Scientist: The target is a ROK family protein from Gemmiger formicilis: MPEQKIQFINDAAAFALGEMTFGQATQAGRALFVAVGTGCGSAFGVNGFLAEEGTPGVPPNGYFYNAPFRDSCVDDYISRRGLEKLSGEMLGVPLDGRALAERIAAGDERAKACFRCFGEQLCDALQPQIEAFCPDTLCMGGQIMASAALFLHPLEKLCTNKKITLYITQDTSLRTMQGLTRAASR

The starting nanobody, numbered sequentially like the target, is: QVQLQESGGGLVQAGGSLRLSCAASGRISSFLRMGWFRKAPGKEREFVAAIAMVLDSIYYADSVKGRFAFSRDNAKNTVYLQMNSLKPEDTAVYYCVAYRLVTDSGGETYLVTYWGQGTQVTVSS

The two are predicted to dock like this:
Amino acid sequence: MPEQKIQFINDAAAFALGEMTFGQATQAGRALFVAVGTGCGSAFGVNGFLAEEGTPGVPPNGYFYNAPFRDSCVDDYISRRGLEKLSGEMLGVPLDGRALAERIAAGDERAKACFRCFGEQLCDALQPQIEAFCPDTLCMGGQIMASAALFLHPLEKLCTNKKITLYITQDTSLRTMQGLTRAASR
Amino acid sequence: QVQLQESGGGLVQAGGSLRLSCAASGRISSFLRMGWFRKAPGKEREFVAAIAMVLDSIYYADSVKGRFAFSRDNAKNTVYLQMNSLKPEDTAVYYCVAYRLVTDSGGETYLVTYWGQGTQVTVSS
Repeated sequence: MPEQKIQFINDAAAFALGEMTFGQATQAGRALFVAVGTGCGSAFGVNGFLAEEGTPGVPPNGYFYNAPFRDSCVDDYISRRGLEKLSGEMLGVPLDGRALAERIAAGDERAKACFRCFGEQLCDALQPQIEAFCPDTLCMGGQIMASAALFLHPLEKLCTNKKITLYITQDTSLRTMQGLTRAASR
Repeated sequence: QVQLQESGGGLVQAGGSLRLSCAASGRISSFLRMGWFRKAPGKEREFVAAIAMVLDSIYYADSVKGRFAFSRDNAKNTVYLQMNSLKPEDTAVYYCVAYRLVTDSGGETYLVTYWGQGTQVTVSS
């Protein structure tokens, strides 16, 4: 039966399409895309297509920002507000990733420990999704990835242990725009 | 509205070859990706091969690597799947698929995925 499926494209799905079309995931069999910003955006790709509803290991709506994590959900921890909450608890003042990185550059060891703790939380939050979906490729995006060297080690280790190729997108806004601008009508 | 029409299926002996075609009613260069899936009775739909149109990168399922070859002819708005060294387990309905982004008059962008009706491939032992 001929069929046509039409889907609204959110920012995470646009990031995924950009990576599968122009970026590092064009050859990926099973790819997980995560963009950390105001929330934890996610998307799943299978053989270069956004995962269909019902694909084994993919959440019902194709994202997991609202998946249970600790006393709330992933989005409340793996996000700008999650980092600000963590720094508020650990440092007495809520800081975003840029401010934390500036403090670390000035020698603040507690700021360094805070970012490492965020990285551990990120890895813990992604691990169930990684185990369920079994990706061969993980693409990480979001402005916070400019500071990836300060926090991403636990996730890098998980990916190495599971033989997952990990990519960090340097300009997620550009990749997302590339995913959105390749329109068939032109 | 794009239509995809597969052809080239049929009955073939194990070890034989078939070439499938997928003709599009519009320009295939407008797609982000085109590909082939197959569905055998009692099994889930299975990825076979695809091309990322912009980078011209071709990807195959492990089960068909070295035996199947994907190609395209932009002038004819057609993609092909050359299937060699066919095995009984290749028996399935083969579907052409493509997707692209479409922006409506209100400026909203959608992902539109098109599927063909399928062509039967039967490989006898």

Colleague: All structures and effects on binding here are computed predictions, not measurements.

Scientist: Might the L101I mutant be expected to bind the target more poorly?

Colleague: No, it is predicted to bind better. In the binder's CDR3, Leu101 packs against target Leu180 and Ala183 and makes a backbone hydrogen bond with Ala184. Ile101 keeps Leu180 and trades the others for Ile9, so its branched shape may suit that hydrophobic pair. Binder Leu32 and Leu111 also gain target Phe22 and Leu17, respectively, while binder Val54 loses Thr21 and Arg182. This becomes the parent sequence.

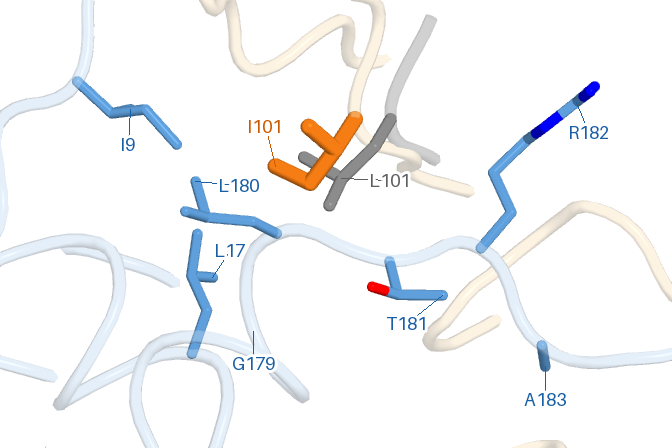
L101I near target Ile9, Leu180 and Ala183, with the old side chain gray, the new one orange and target residues blue. Each close-up shows one of several predicted models, with close polar atoms joined by dashes; only those that persist from model to model count as bonds in the text.

Scientist: What's A52E likely to do to binding?

Colleague: Likely diminish it greatly, by prediction. Binder Ala52, in CDR2, rests against target Thr21, as does the glutamate, but it finds no salt bridge. An unpaired charge may be costly there. Despite new contacts in CDR3, binder Arg33 and Ser57 lose hydrogen bonds to target Thr26 and Gln27. The parent sequence stays.

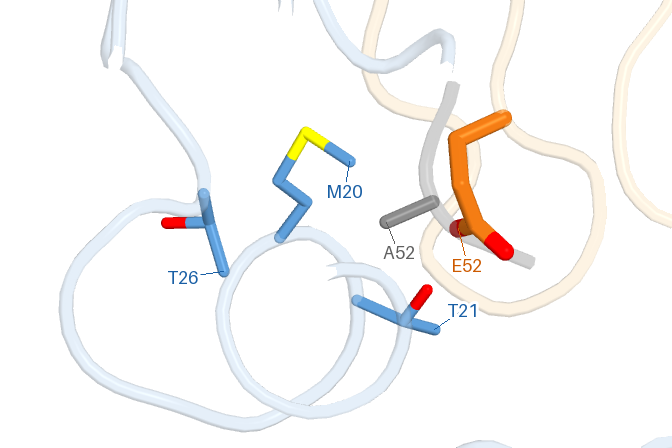
A52E near target Met20, Thr21 and Thr26.

Scientist: Explain what L32I/R33L/V54F/I58L does to binding.

Colleague: It is predicted to impair binding severely, with no reliable pose, so it is dropped. In the parent sequence's CDR1, Leu32 touches target Thr21, Phe22 and Arg182, and Arg33 hydrogen-bonds to the target backbone. In CDR2, Val54 touches target Phe22 and Ala183, and Ile58's backbone bonds to target Gln27. Leucine cannot replace arginine's hydrogen bonds, but the changes come together, so none can be singled out.

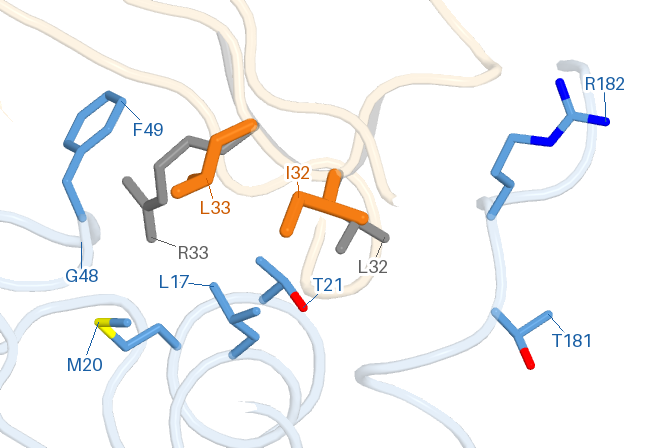
R33L and L32I overlaid on the parent pose, near target Met20, Thr21, Gly48 and Arg182.

Scientist: I'd welcome your opinion on whether V112F pushes affinity up or down.

Colleague: Far down, by prediction. Binder Val112 lies against target Gln4 and Ile6, between CDR3 residues that pair with the backbone of that target strand. With phenylalanine, the model cannot place the binder with confidence. Perhaps the ring is too bulky for the strands to lie together. Valine stays.

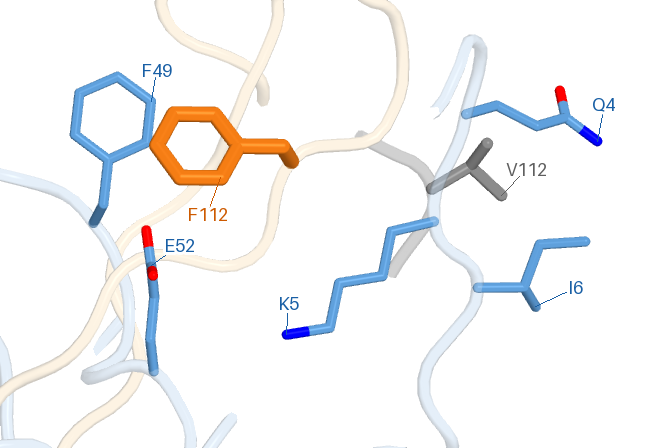
V112F overlaid on the parent pose, near target Gln4, Lys5 and Ile6.

Scientist: Would you expect Y59F to bind more poorly?

Colleague: Yes, much poorer binding is expected. Binder Tyr59, in CDR2, contacts target Gln27, Gly29 and Asn47, whereas phenylalanine keeps only Gln27. Binder Ile58 also loses its backbone bond to Gln27. Only a hydroxyl is removed, so it may help seat the ring among these polar loops, though it has no modelled hydrogen bond of its own. Tyrosine is kept.

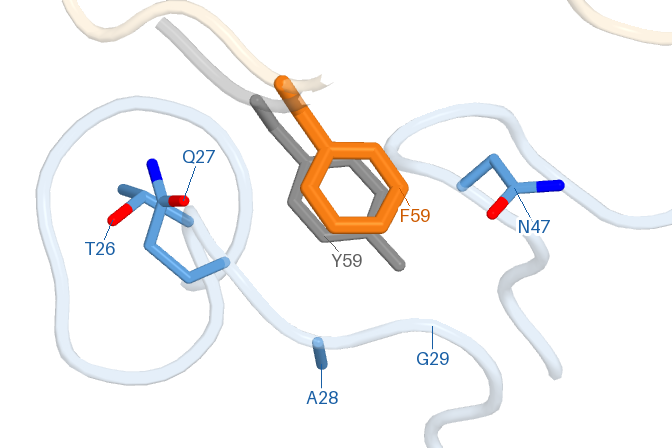
Y59F near target Gln27, Gly29 and Asn47.

Scientist: What is R33Y likely to do?

Colleague: It is predicted to weaken binding drastically. Binder Arg33 hydrogen-bonds to the backbone of target Met20, Thr26 and Gly48, and packs against Gly48 and Phe49. The mutant has no dependable pose. Arginine can donate to several carbonyls at once, which a rigid ring with one hydroxyl presumably cannot imitate. Arginine remains.

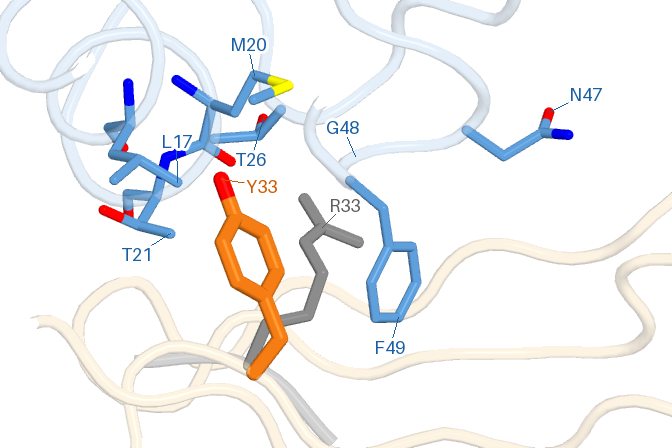
R33Y overlaid on the parent pose, near target Met20, Thr26, Gly48 and Phe49.

Scientist: Explain the effect of V97I/I101Y/Y110D/L111K.

Colleague: It is expected to impair binding badly, and it is not carried forward. These CDR3 positions all make packing contacts: Val97 with target Phe49, Ile101 with Ile9 and Leu180, Tyr110 with Ile6, Gln7 and Phe8, and Leu111 with Gln7, Leu17 and Leu50. No convincing complex forms in the model. Putting charges against this largely hydrophobic surface is a plausible cause, but the added bulk at 97 and 101 could also contribute.

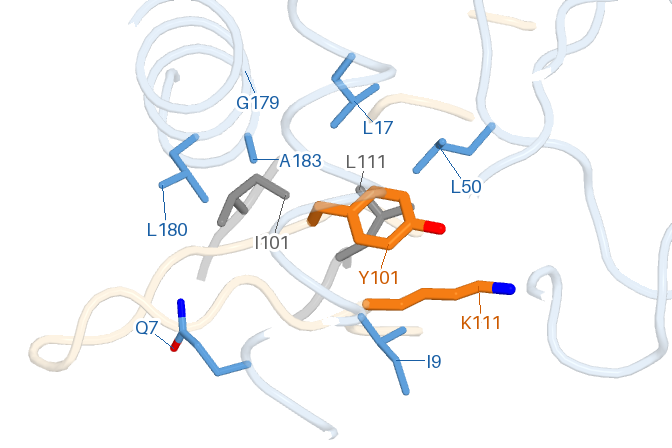
L111K and I101Y near target Ile9, Leu17, Leu50 and Leu180.

Scientist: In your view, does R27K/I58T/I101H/T109W move affinity up or down?

Colleague: Sharply down in the prediction, with the pose left uncertain. In the parent sequence, Arg27 in CDR1 grazes target Ser185, Ile58 bonds through its backbone to target Gln27, and Thr109 in CDR3 brushes target Gln7, Phe8, Ile9 and Leu180. Binder Ile101 also sits on Ile9 and Leu180, so a polar histidine and a large tryptophan might compete for that patch. The changes cannot be separated here, and the parent sequence stands.

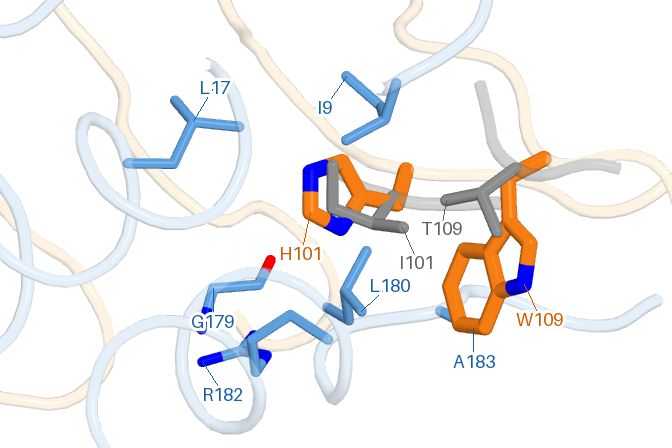
I101H and T109W near target Ile9, Leu17 and Leu180.

Scientist: Might L111V be expected to bind less well?

Colleague: Yes, far less well, in the model. Binder Leu111 pairs its backbone with target Gln7 and extends its side chain to Leu17 and Leu50. Valine gives no trustworthy pose. It generally suits strands, but is probably too short to fill this hydrophobic space. Leucine is retained.

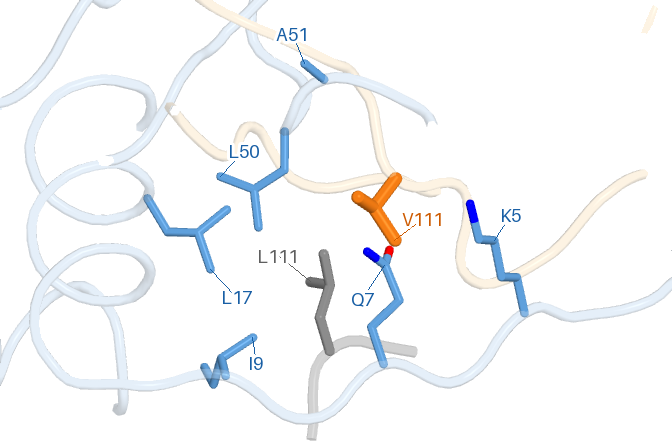
L111V overlaid on the parent pose, near target Gln7, Leu17 and Leu50.

Scientist: What's R27K alone likely to do to binding?

Colleague: Likely enhance it, according to the prediction. Binder Arg27 only skims target Ser185, and lysine keeps the positive charge without any lasting target contact, so the contacts don't explain the gain. It does suggest that R27K was not by itself the trouble in the earlier combination. This is the new parent sequence.

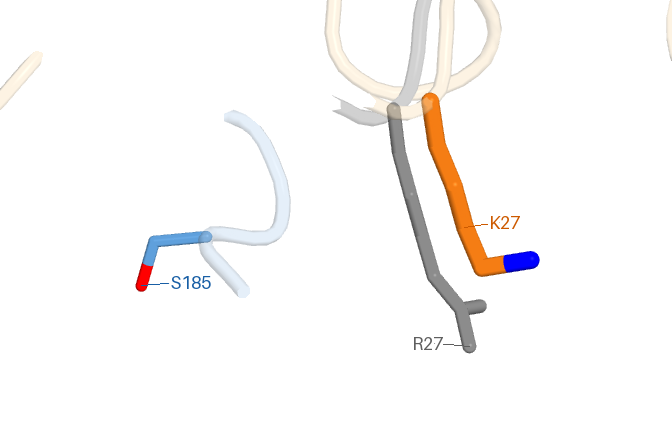
R27K near target Ser185.

Scientist: Explain what L32I does on its own.

Colleague: It is computed to impair binding heavily. Binder Leu32 lies against target Thr21 and Phe22, while isoleucine contacts Leu17 instead. CDR3 picks up some contacts, but binder Arg33, Ala52 and Ser57 all lose theirs with target Thr26. Branching next to the backbone may shift how CDR1 and its neighbours sit. Leu32 stays.

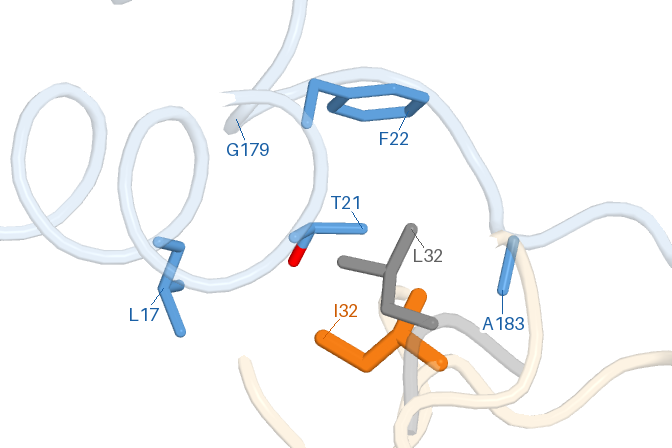
L32I near target Leu17, Thr21 and Phe22.

Scientist: And your opinion of L111V now that the binder has Lys27: up or down?

Colleague: Predicted affinity is again far down. Binder Leu111 still contacts target Gln7, Leu17 and Leu50, and valine again leaves the placement unresolved. The apparent need for a longer side chain holds in both backgrounds, so the parent sequence is unchanged.

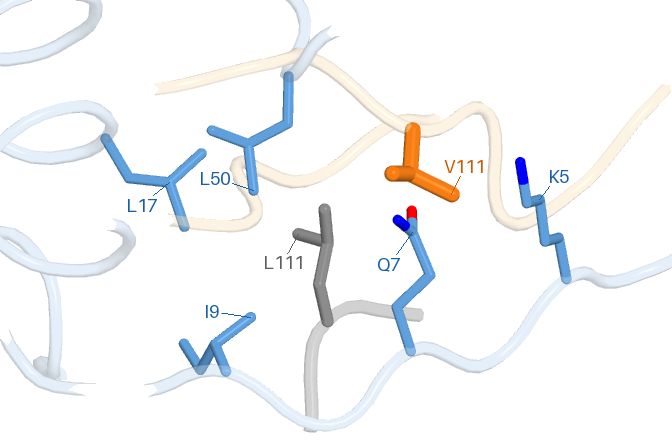
L111V overlaid on the Lys27 parent pose, near target Gln7, Leu17 and Leu50.

Scientist: Should we expect poorer binding from L32V?

Colleague: Yes, much poorer binding is predicted. Binder Leu32 reaches target Thr21 and Phe22, but with valine no credible pose emerges. Valine and isoleucine both branch at the beta carbon, which suggests that shape matters here beyond hydrophobicity. The change is discarded.

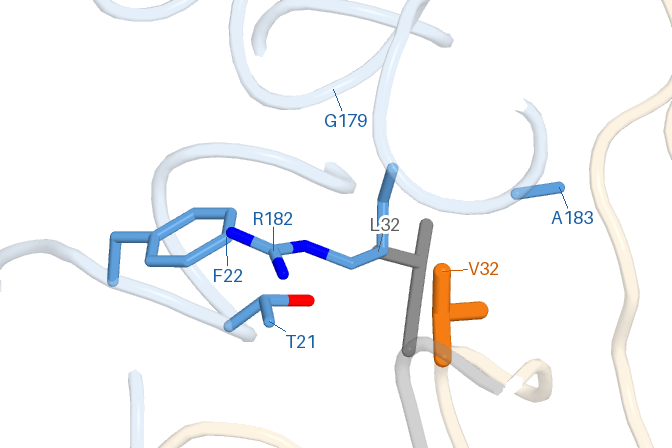
L32V overlaid on the parent pose, near target Thr21, Phe22 and Arg182.

Scientist: What's the likely effect of A52N/I101V/G106R/T109Y?

Colleague: It is predicted to enhance binding. Binder Ala52 touches target Thr21 and Thr26; asparagine keeps Thr21 and adds a hydrogen bond to its backbone. A neutral amide can donate that bond, as the earlier glutamate could not. Binder Val101 keeps target Ile9 and Leu180 but loses Leu17. Tyr109, like the threonine, bonds to Ile9's backbone and packs against Ile9 and Leu180. Position 106, in CDR3, has no steady contact either way.

Elsewhere, binder Val54 gains target Thr21 and Leu111 gains Ile9. Binder Leu32 loses target Thr21 and Phe22, and Arg33 loses Thr26, so those contacts seem dispensable. No single change can take the credit, and all enter the parent sequence.

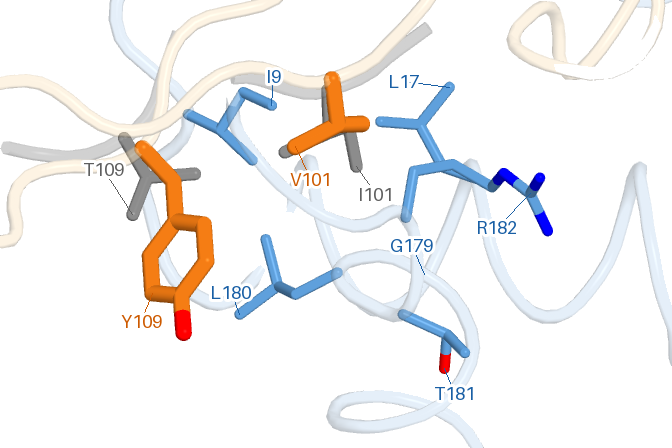
I101V and T109Y near target Ile9, Leu17 and Leu180.

Scientist: Explain what L111F does to binding.

Colleague: It is expected to impair binding, though less severely than valine. Like leucine, binder Phe111 bonds to the backbone of target Gln7 and packs against Ile9, Leu17 and Leu50. Binder Tyr99 and Thr103 even gain contacts with target Gly48 and Arg186, so lost contacts don't explain it. The flat ring may simply fit less well. Leucine is kept.

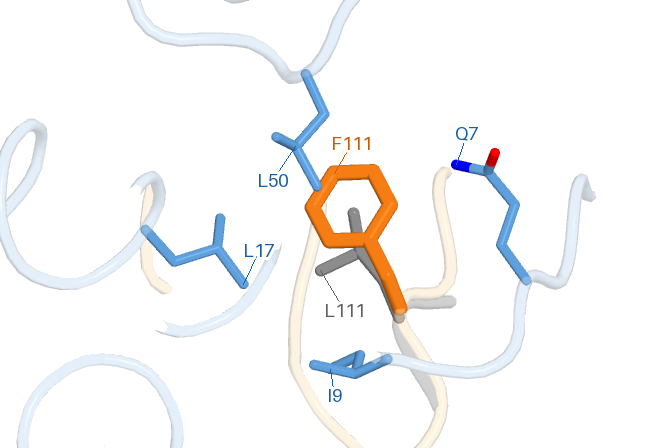
L111F near target Gln7, Ile9, Leu17 and Leu50.

Scientist: Which design is best overall?

Colleague: The one carrying R27K/A52N/L101V/G106R/T109Y relative to the start. It is predicted to bind far better, with a confidently modelled interface: QVQLQESGGGLVQAGGSLRLSCAASGKISSFLRMGWFRKAPGKEREFVAAINMVLDSIYYADSVKGRFAFSRDNAKNTVYLQMNSLKPEDTAVYYCVAYRVVTDSRGEYYLVTYWGQGTQVTVSS

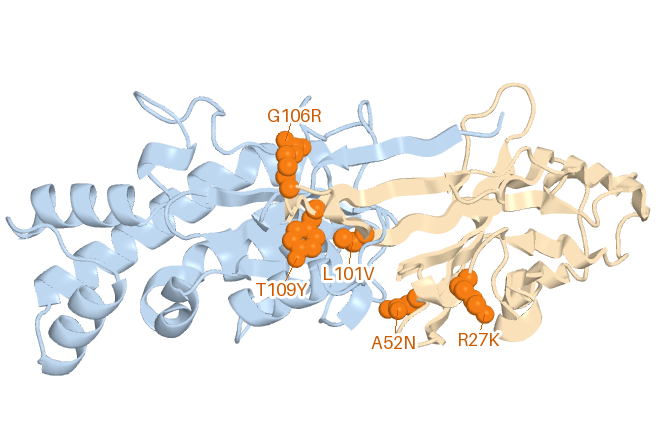
The final complex, with the target pale blue, the binder pale orange and side chains that differ from the start as orange spheres.

Scientist: What does this target want from a binder?

Colleague: The predictions favor an extended stretch running from CDR3 into the framework, with binder Tyr109, Leu111, Thr113 and Trp115 pairing backbones with target Ile9, Gln7, Lys5 and Glu3. Along it, they favor leucine at 111, compact valine at 112 and aromatic Tyr110 against target Ile6 and Phe8. A branched aliphatic residue at binder 101 suits target Ile9 and Leu180.

Binder Phe37, Val97 and Tyr99 gather around target Phe49, while Arg33 supplies hydrogen bonds to the backbone of target Met20 and Gly48. The models also favor leucine at binder 32, tyrosine at 59 and a small or neutral polar residue at 52. They argue against beta-branching at 32, replacing Arg33, glutamate at 52, removing Tyr59's hydroxyl, shortening Leu111, or putting phenylalanine at 111 or 112. Charges at 110 and 111 look risky too, though they appear only in combination.